The target was a tetratricopeptide repeat protein from Massilia, and the sequence used may be only one domain of it. Repeats of this family are built from paired helices and commonly serve as surfaces for binding other proteins. The binder was a nanobody of 112 residues, numbered here sequentially along the chain rather than by an antibody scheme. Both the structures and the direction of each change in binding were computed, and no measurement has confirmed them.

Target sequence: MALILDRQLDEAIFLECDAGATESDAGNFELAEKHYLKSWDMFPEPKFGWNSSQVRLYAISDFYLGWKKLEKALEWAMLVFKTELLEGDGTPQLKVGIIQFEMGNLDAAYAGFRDAFTISGKRTFQGFDKKYLNFYLAKAKEVK

Starting nanobody: EVQLVESGGGLVQAGGSLRLSCVASGITDGLRLMAWYRQPPGNERDWVATILEDITLYADSVKGRFTVSRDNAKNTLYLQMNSLEPEDTATYYCWDLSRKIWGQGTLVTVSS

This is the structural model for those sequences.
Amino acid sequence: MALILDRQLDEAIFLECDAGATESDAGNFELAEKHYLKSWDMFPEPKFGWNSSQVRLYAISDFYLGWKKLEKALEWAMLVFKTELLEGDGTPQLKVGIIQFEMGNLDAAYAGFRDAFTISGKRTFQGFDKKYLNFYLAKAKEVK
Amino acid sequence: EVQLVESGGGLVQAGGSLRLSCVASGITDGLRLMAWYRQPPGNERDWVATILEDITLYADSVKGRFTVSRDNAKNTLYLQMNSLEPEDTATYYCWDLSRKIWGQGTLVTVSS
């Protein structure tokens, strides 16, 4: 069970993260990065144990992915594995797989997609570009 | 100038074990996102494992047999390879994803 972050602090972290999103939408990626990184620095220890830790890590990873800083996107997506993961939710594995795919690391992408599919099926891929599920299904057929 | 140097390769019998090292020199801010790749003779490089801190991801072909670890004080990445099979024969490379630097590789040959 995740710890409950102080409401006022959680709101301040959210607003800092939202400032990052605003700057990112305006194309000010380096300023956006400062906001996103500050939002993470605002978490008290244990940084990965809070009820909002995971969503902030995804936000930072998604920011780097949109900026095409794929290696940083992967770092932040992998840090999600330090949070309290929900049983039956393959989203952490899917996100790593997606970033690996965009990096051209297709074997690593396949492993992430396979794990995500095993944990929570094809519905894990809903809301993402169909190319990811299609790639997984095609490669899984070859491996058999 | 940052360099990665692998070592520990050699000839080993099927079922045996080896431990590879990847030493980073010229680093002031430590190792972050690292990977092991391998290139079988006449083939492309294949992903083996990725590590960030204590978080590890493995290719299916090595899962349960290989273990990645690191010694941050020595800026060294390790690959412990157990239950080796002839299919594991390859040149093994470490890859610093953040700095986009490859090592020069170390050859592992697994005889049947």

In the modelled complex, the starting design lay across a mostly helical face of the target, with all three CDRs and part of the framework in contact. In CDR1, R32 formed a salt bridge with target E75, and L33 packed against target L74 and E75. CDR2 supplied most of the apolar contact: T50, L52, I55 and L57 all met target M78, L52 and I55 also reached target L79, and I55 extended to target F81 and K82. Between them, E53 paired with target K82. In CDR3, K100 formed a salt bridge with target E71, and S98 hydrogen-bonded to target E75. On the framework side, W47 packed on target D107, A108 and A111, Y37 hydrogen-bonded to target N105, and D60 paired with target R114. Two like-charge contacts were also present, D46 near target D107 and K63 near target R114.

The first variant carried L57->Q, near the end of CDR2. It scored above the starting design in the model and became the parent. L57 had packed on target M78, whereas Q57 made only light contact with target V96, Q100 and G112, and L33 picked up packing on M78. A polar side chain probably suited the neighbourhood of target Q100 better than leucine did.

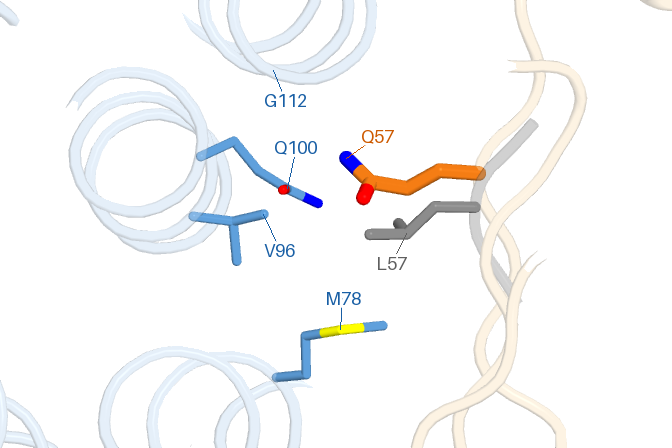
Close-up of L57->Q, with the old side chain in gray, the new one in orange and target residues M78, V96, Q100 and G112 in blue. Throughout, dashed lines are the polar contacts of just the one model drawn; the text counts only contacts that most of the models share.

In CDR1, L33->F was then tried on this parent. The variant was far less likely to bind, by the model, and the parent was kept. L33 had packed on target L74 and M78, but no reliable placement was obtained for F33, so its contacts cannot be described. Phenylalanine is larger than leucine, and the space between these residues may have been too small for it.

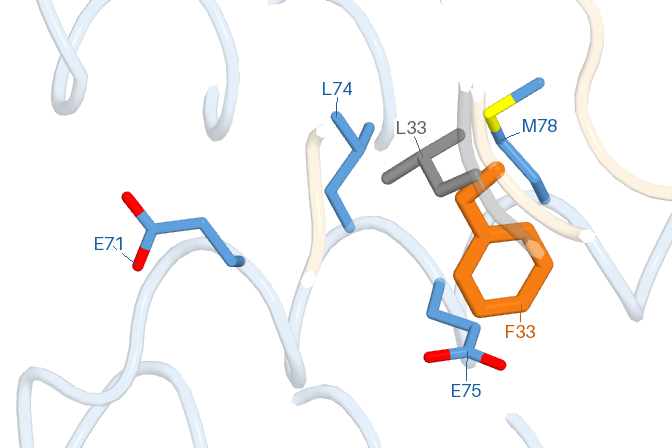
Close-up of L33->F, with the variant laid onto the earlier design's pose, beside target residues E71, L74, E75 and M78.

The next substitution returned to position 57, as Q57->I. Predicted affinity decreased, and Q57 stayed in the parent. The isoleucine lightly touched target M78, V96 and Q100, while L33 lost its packing on M78. As with the original leucine, an apolar side chain here ranked below glutamine, consistent with a preference for polarity beside target Q100.

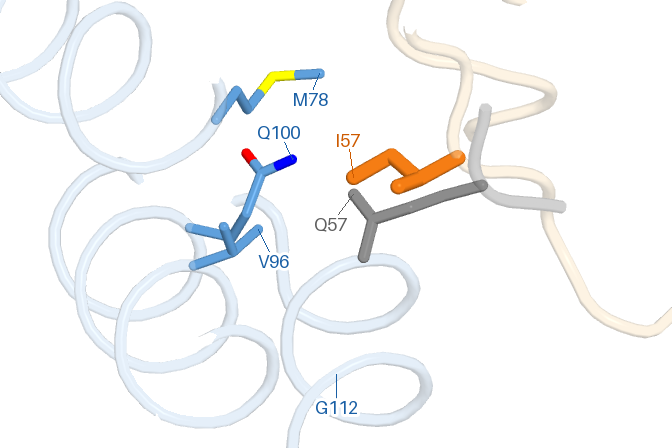
Close-up of Q57->I, with target residues M78, V96, Q100 and G112.

Two substitutions were combined in the following variant, E53->D in CDR2 and L97->R in CDR3. It scored far below the parent, which was retained. In the parent, E53 packed on target K82 and formed a salt bridge with it, while L97 lightly touched target E71, L74 and M103. Neither new side chain was placed with confidence. Aspartate keeps the negative charge on a shorter side chain, and arginine brings a positive charge to a formerly apolar position, but the pair was tested only together and the loss cannot be assigned to either.

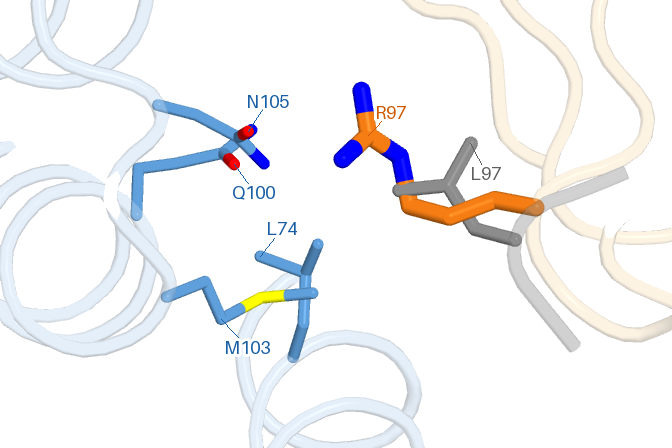
Close-up of L97->R, with target residues L74, Q100, M103 and N105.

L52->F, in the middle of CDR2, came next. By the model this variant was more likely to bind than its parent, and it took the parent's place. F52 packed on the same target residues as L52 had, namely E75, M78 and L79, while the packing of L33 shifted from M78 to E71. The broader aromatic ring may have covered target M78 and L79 more fully.

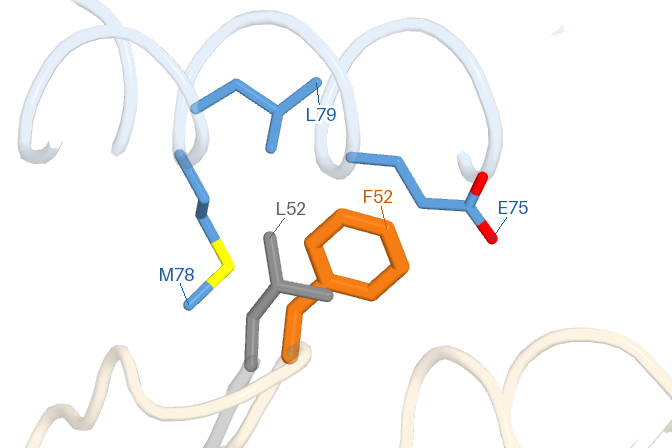
Close-up of L52->F, with target residues E75, M78 and L79.

In CDR3, L97->P was introduced alone. Predicted affinity increased, and P97 was carried forward in the new parent. L97 had lightly touched target E71, L74, M103 and N105; P97 kept only the slight contacts with E71 and M103. The contacts therefore do not explain the gain.

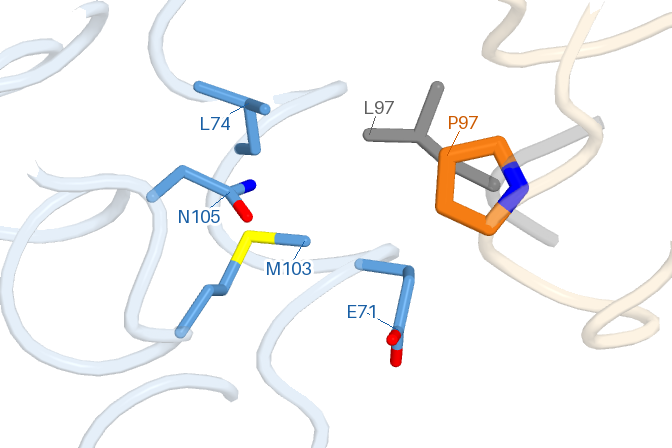
Close-up of L97->P, with target residues E71, L74, M103 and N105.

Position 52 was revisited with F52->M. The variant scored far below the parent and was not adopted. M52 still packed on target E75, M78 and L79, and two hydrogen bonds appeared, from Y37 to target N105 and from S98 to target E75. Against these, R32 lost its packing on E75, L33 its packing on E71, and I55 its packing on L79. Methionine is apolar but not aromatic, which suggests that the ring of F52 mattered.

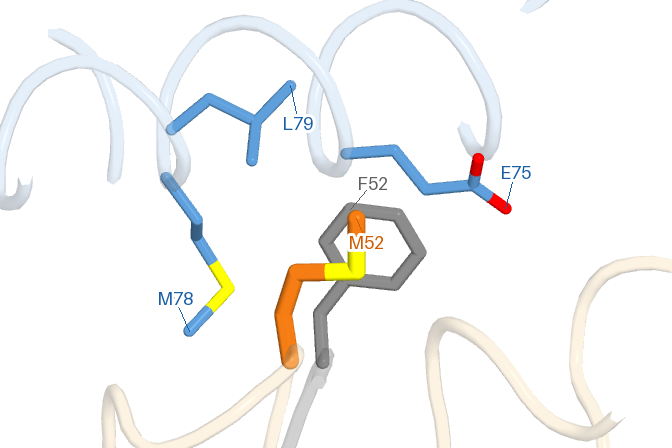
Close-up of F52->M, with target residues E75, M78 and L79.

With P97 now in place, F52->L restored the starting residue at the same position. Predicted affinity decreased sharply, so F52 remained. L52 again reached target E75, M78 and L79, yet R32 lost its packing on E75, L33 its packing on E71, and Q57 a hydrogen bond to target Q100. The smaller, non-aromatic side chain probably filled the site less well.

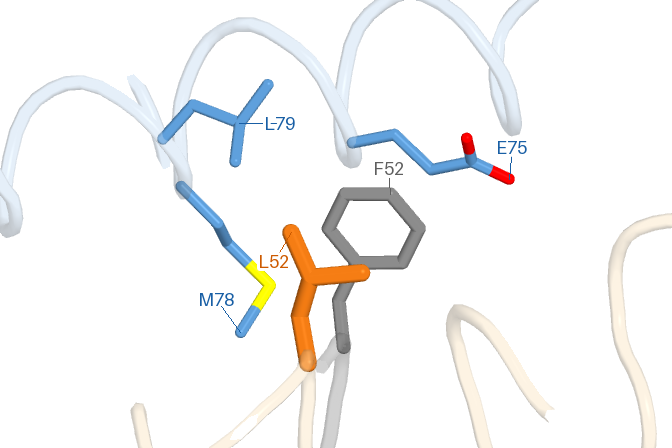
Close-up of F52->L, with target residues E75, M78 and L79.

T50->L, at the start of CDR2, was the next substitution. It made the nanobody far less likely to bind, by the model, and the parent stood. Both T50 and L50 packed on target M78, but with leucine present L33 no longer packed on target E71 or E75. The bulkier side chain may have disturbed its neighbours.

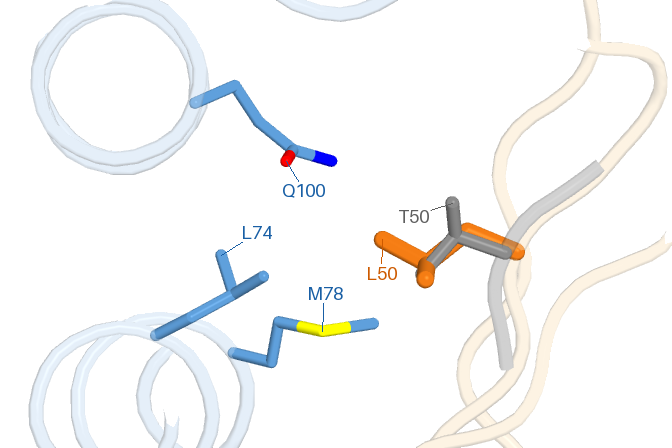
Close-up of T50->L, with target residues L74, M78 and Q100.

In CDR3, K100->S was tested. This variant scored below the parent, a plain loss rather than a drastic one, and K100 was kept. The lysine had formed a salt bridge with target E71, whereas the serine made no lasting contact with the target. Loss of the positive charge opposite an acidic residue is the likely reason.

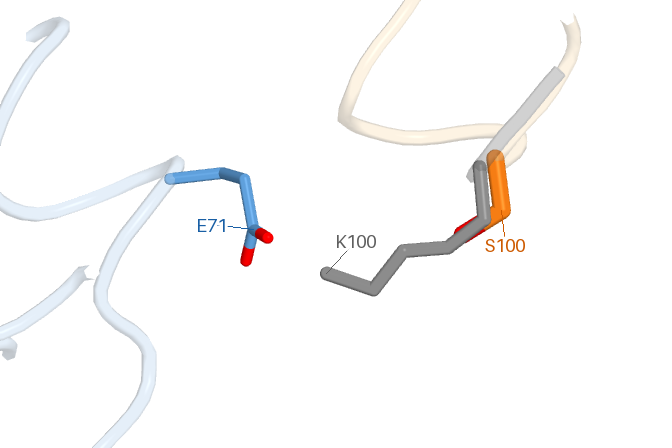
Close-up of K100->S, with target residue E71.

A double variant in CDR2 followed, E53->I/I55->W. Its predicted affinity fell far below that of the parent, which was unchanged. E53 had paired with target K82, and I55 had packed on target M78, L79, F81 and K82; neither replacement could be placed with confidence. Isoleucine cannot supply the charge that faced K82, but tryptophan is also much larger than isoleucine, and the two effects were not separated.

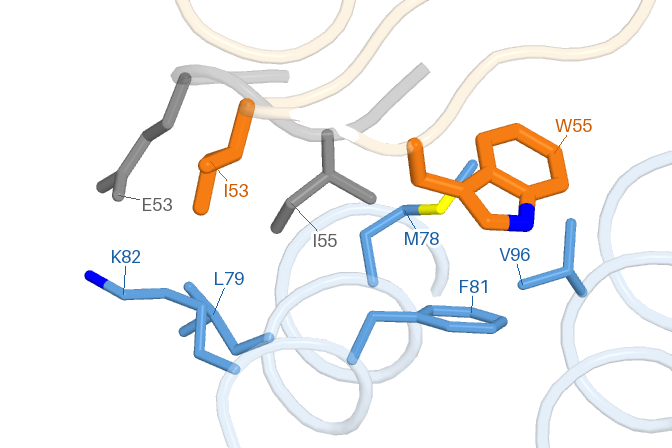
Close-up of E53->I/I55->W, with target residues M78, L79, F81, K82 and V96.

At position 52, F52->P was then examined. The model put this variant far below the parent, and F52 was again retained. The contacts of F52 with target E75, M78 and L79 could not be compared with those of P52, which had no dependable placement. Proline offers a smaller side chain with no aromatic ring, which would fit the losses seen with methionine and leucine.

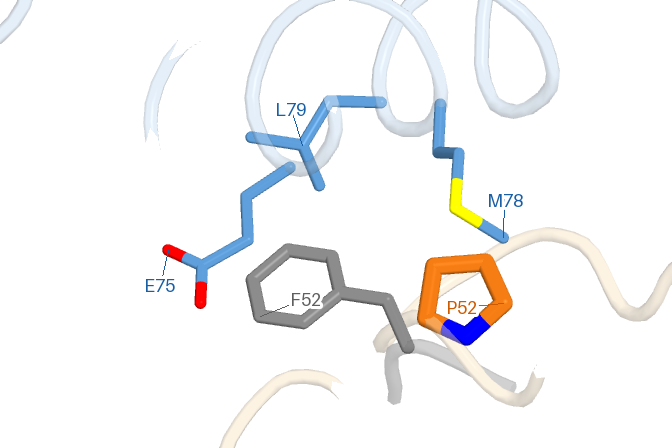
Close-up of F52->P, with the variant laid onto the earlier design's pose, beside target residues E75, M78 and L79.

L33->F was repeated on the parent that now held F52 and P97. Again the variant was far less likely to bind, by the model, and L33 stayed. This time F33 was placed, packing on target L74 and E75 but not on E71, which L33 had also contacted. S98 gained a hydrogen bond to E75, while R32 lost packing on E75, T50 on M78 and I55 on L79. The larger ring probably displaced neighbouring contacts.

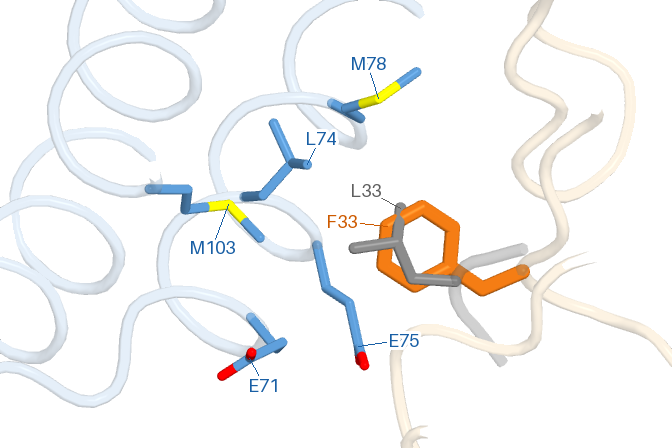
Close-up of L33->F in the later parent, with target residues E71, L74, E75, M78 and M103.

D54->Q altered the CDR2 residue next to E53. The variant scored below the parent and was set aside. D54 had made only slight contact with target K82, and Q54 made no steady contact at all. Glutamine is polar but uncharged, so a weakened attraction to the lysine is a reasonable inference.

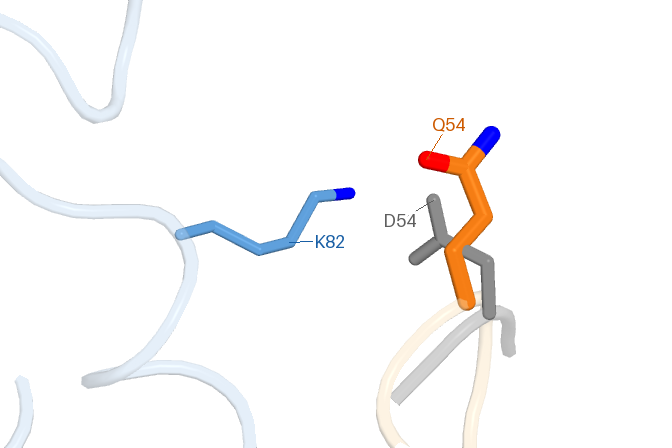
Close-up of D54->Q, with target residue K82.

Two neighbouring CDR2 substitutions were then made together, I55->V/T56->I. Predicted affinity increased, and the variant became the parent. V55 kept its packing on target M78, F81 and K82 but gave up L79, while I56, like T56, only grazed M78. D54 now formed a salt bridge with K82, and this added charge pairing may have contributed. The separate effects of V55 and I56 remain unknown.

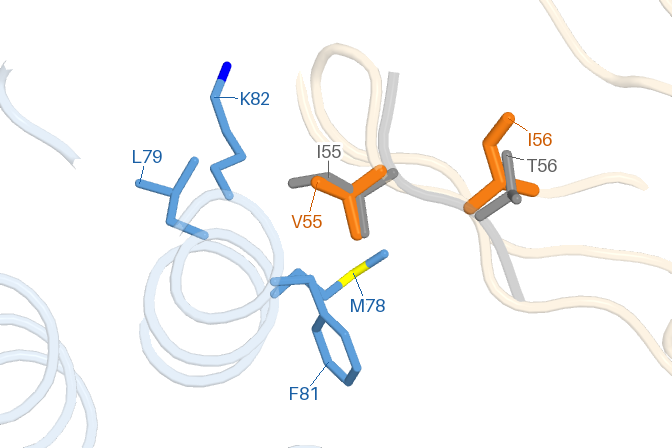
Close-up of I55->V/T56->I, with target residues M78, L79, F81 and K82.

On that parent, E53->Y/D54->N replaced both acidic residues of CDR2. The variant scored far below the parent, which was kept. E53 and D54 had each formed a salt bridge with target K82. In the variant the nanobody adopted a different pose, with Y53 packed on target D107, A108 and A111 and N54 lightly touching target Q100 and A108. Neither new side chain carries the negative charge that had faced K82, which may be why the original pose was not held, though the two changes were not tested apart.

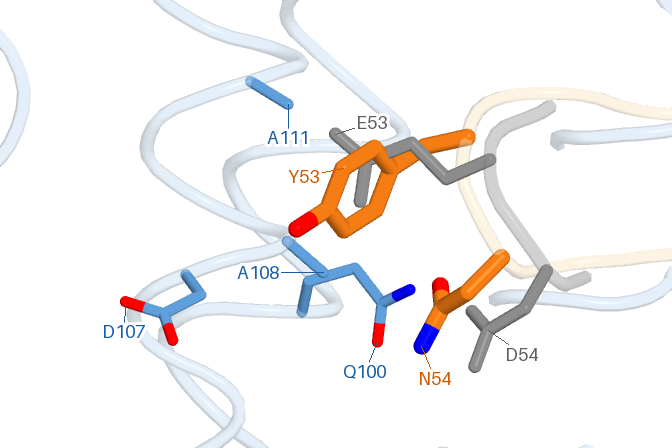
Close-up of E53->Y/D54->N, with the old binder laid onto the new pose, beside target residues Q100, D107, A108 and A111.

The overall best was therefore the parent of that variant, which differed from the starting design by L52->F, I55->V, T56->I, L57->Q and L97->P. It scored far above the starting design in the model, with a confidently predicted interface.

Best design: EVQLVESGGGLVQAGGSLRLSCVASGITDGLRLMAWYRQPPGNERDWVATIFEDVIQYADSVKGRFTVSRDNAKNTLYLQMNSLEPEDTATYYCWDPSRKIWGQGTLVTVSS

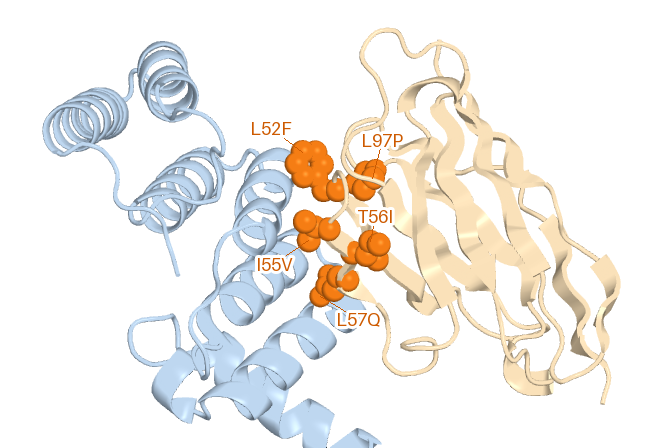
The whole complex, with the target in pale blue, the binder in pale orange and the side chains that differ from the starting design as orange spheres.

Taken together, the predictions favoured a binder that matched an apolar patch on this target and the charges around it. At the centre, position 52 favoured phenylalanine against target M78 and L79; leucine, methionine and proline all ranked far lower. Its neighbours favoured modest size: L33 was preferred to phenylalanine in two backgrounds, and T50 to leucine. V55 sat in the best design beside M78, F81 and K82, but its benefit was not separated from that of I56. At position 57, glutamine outranked both leucine and isoleucine, and in the best design its side chain hydrogen-bonded to target Q100 and to the backbone of A108.

Charge mattered at the edges. K100 was favoured opposite target E71, and D54 opposite K82. E53 also paired with K82, and every variant that replaced it fell far below its parent, but always alongside a second substitution, so its own weight is uncertain. P97 was favoured over leucine for reasons the contacts do not show. R32, W47, D60 and K63 contributed contacts in the best design, the first by a salt bridge with target E75 and the last two by salt bridges with R114 and D115, but none was varied. D46 still lay near the like-charged D107, an untested position that might repay attention. For a new binder at this site, the predictions advise against enlarging positions 33 and 50, removing the aromatic ring at 52, placing an aliphatic side chain at 57, or giving up the charges that face E71 and K82.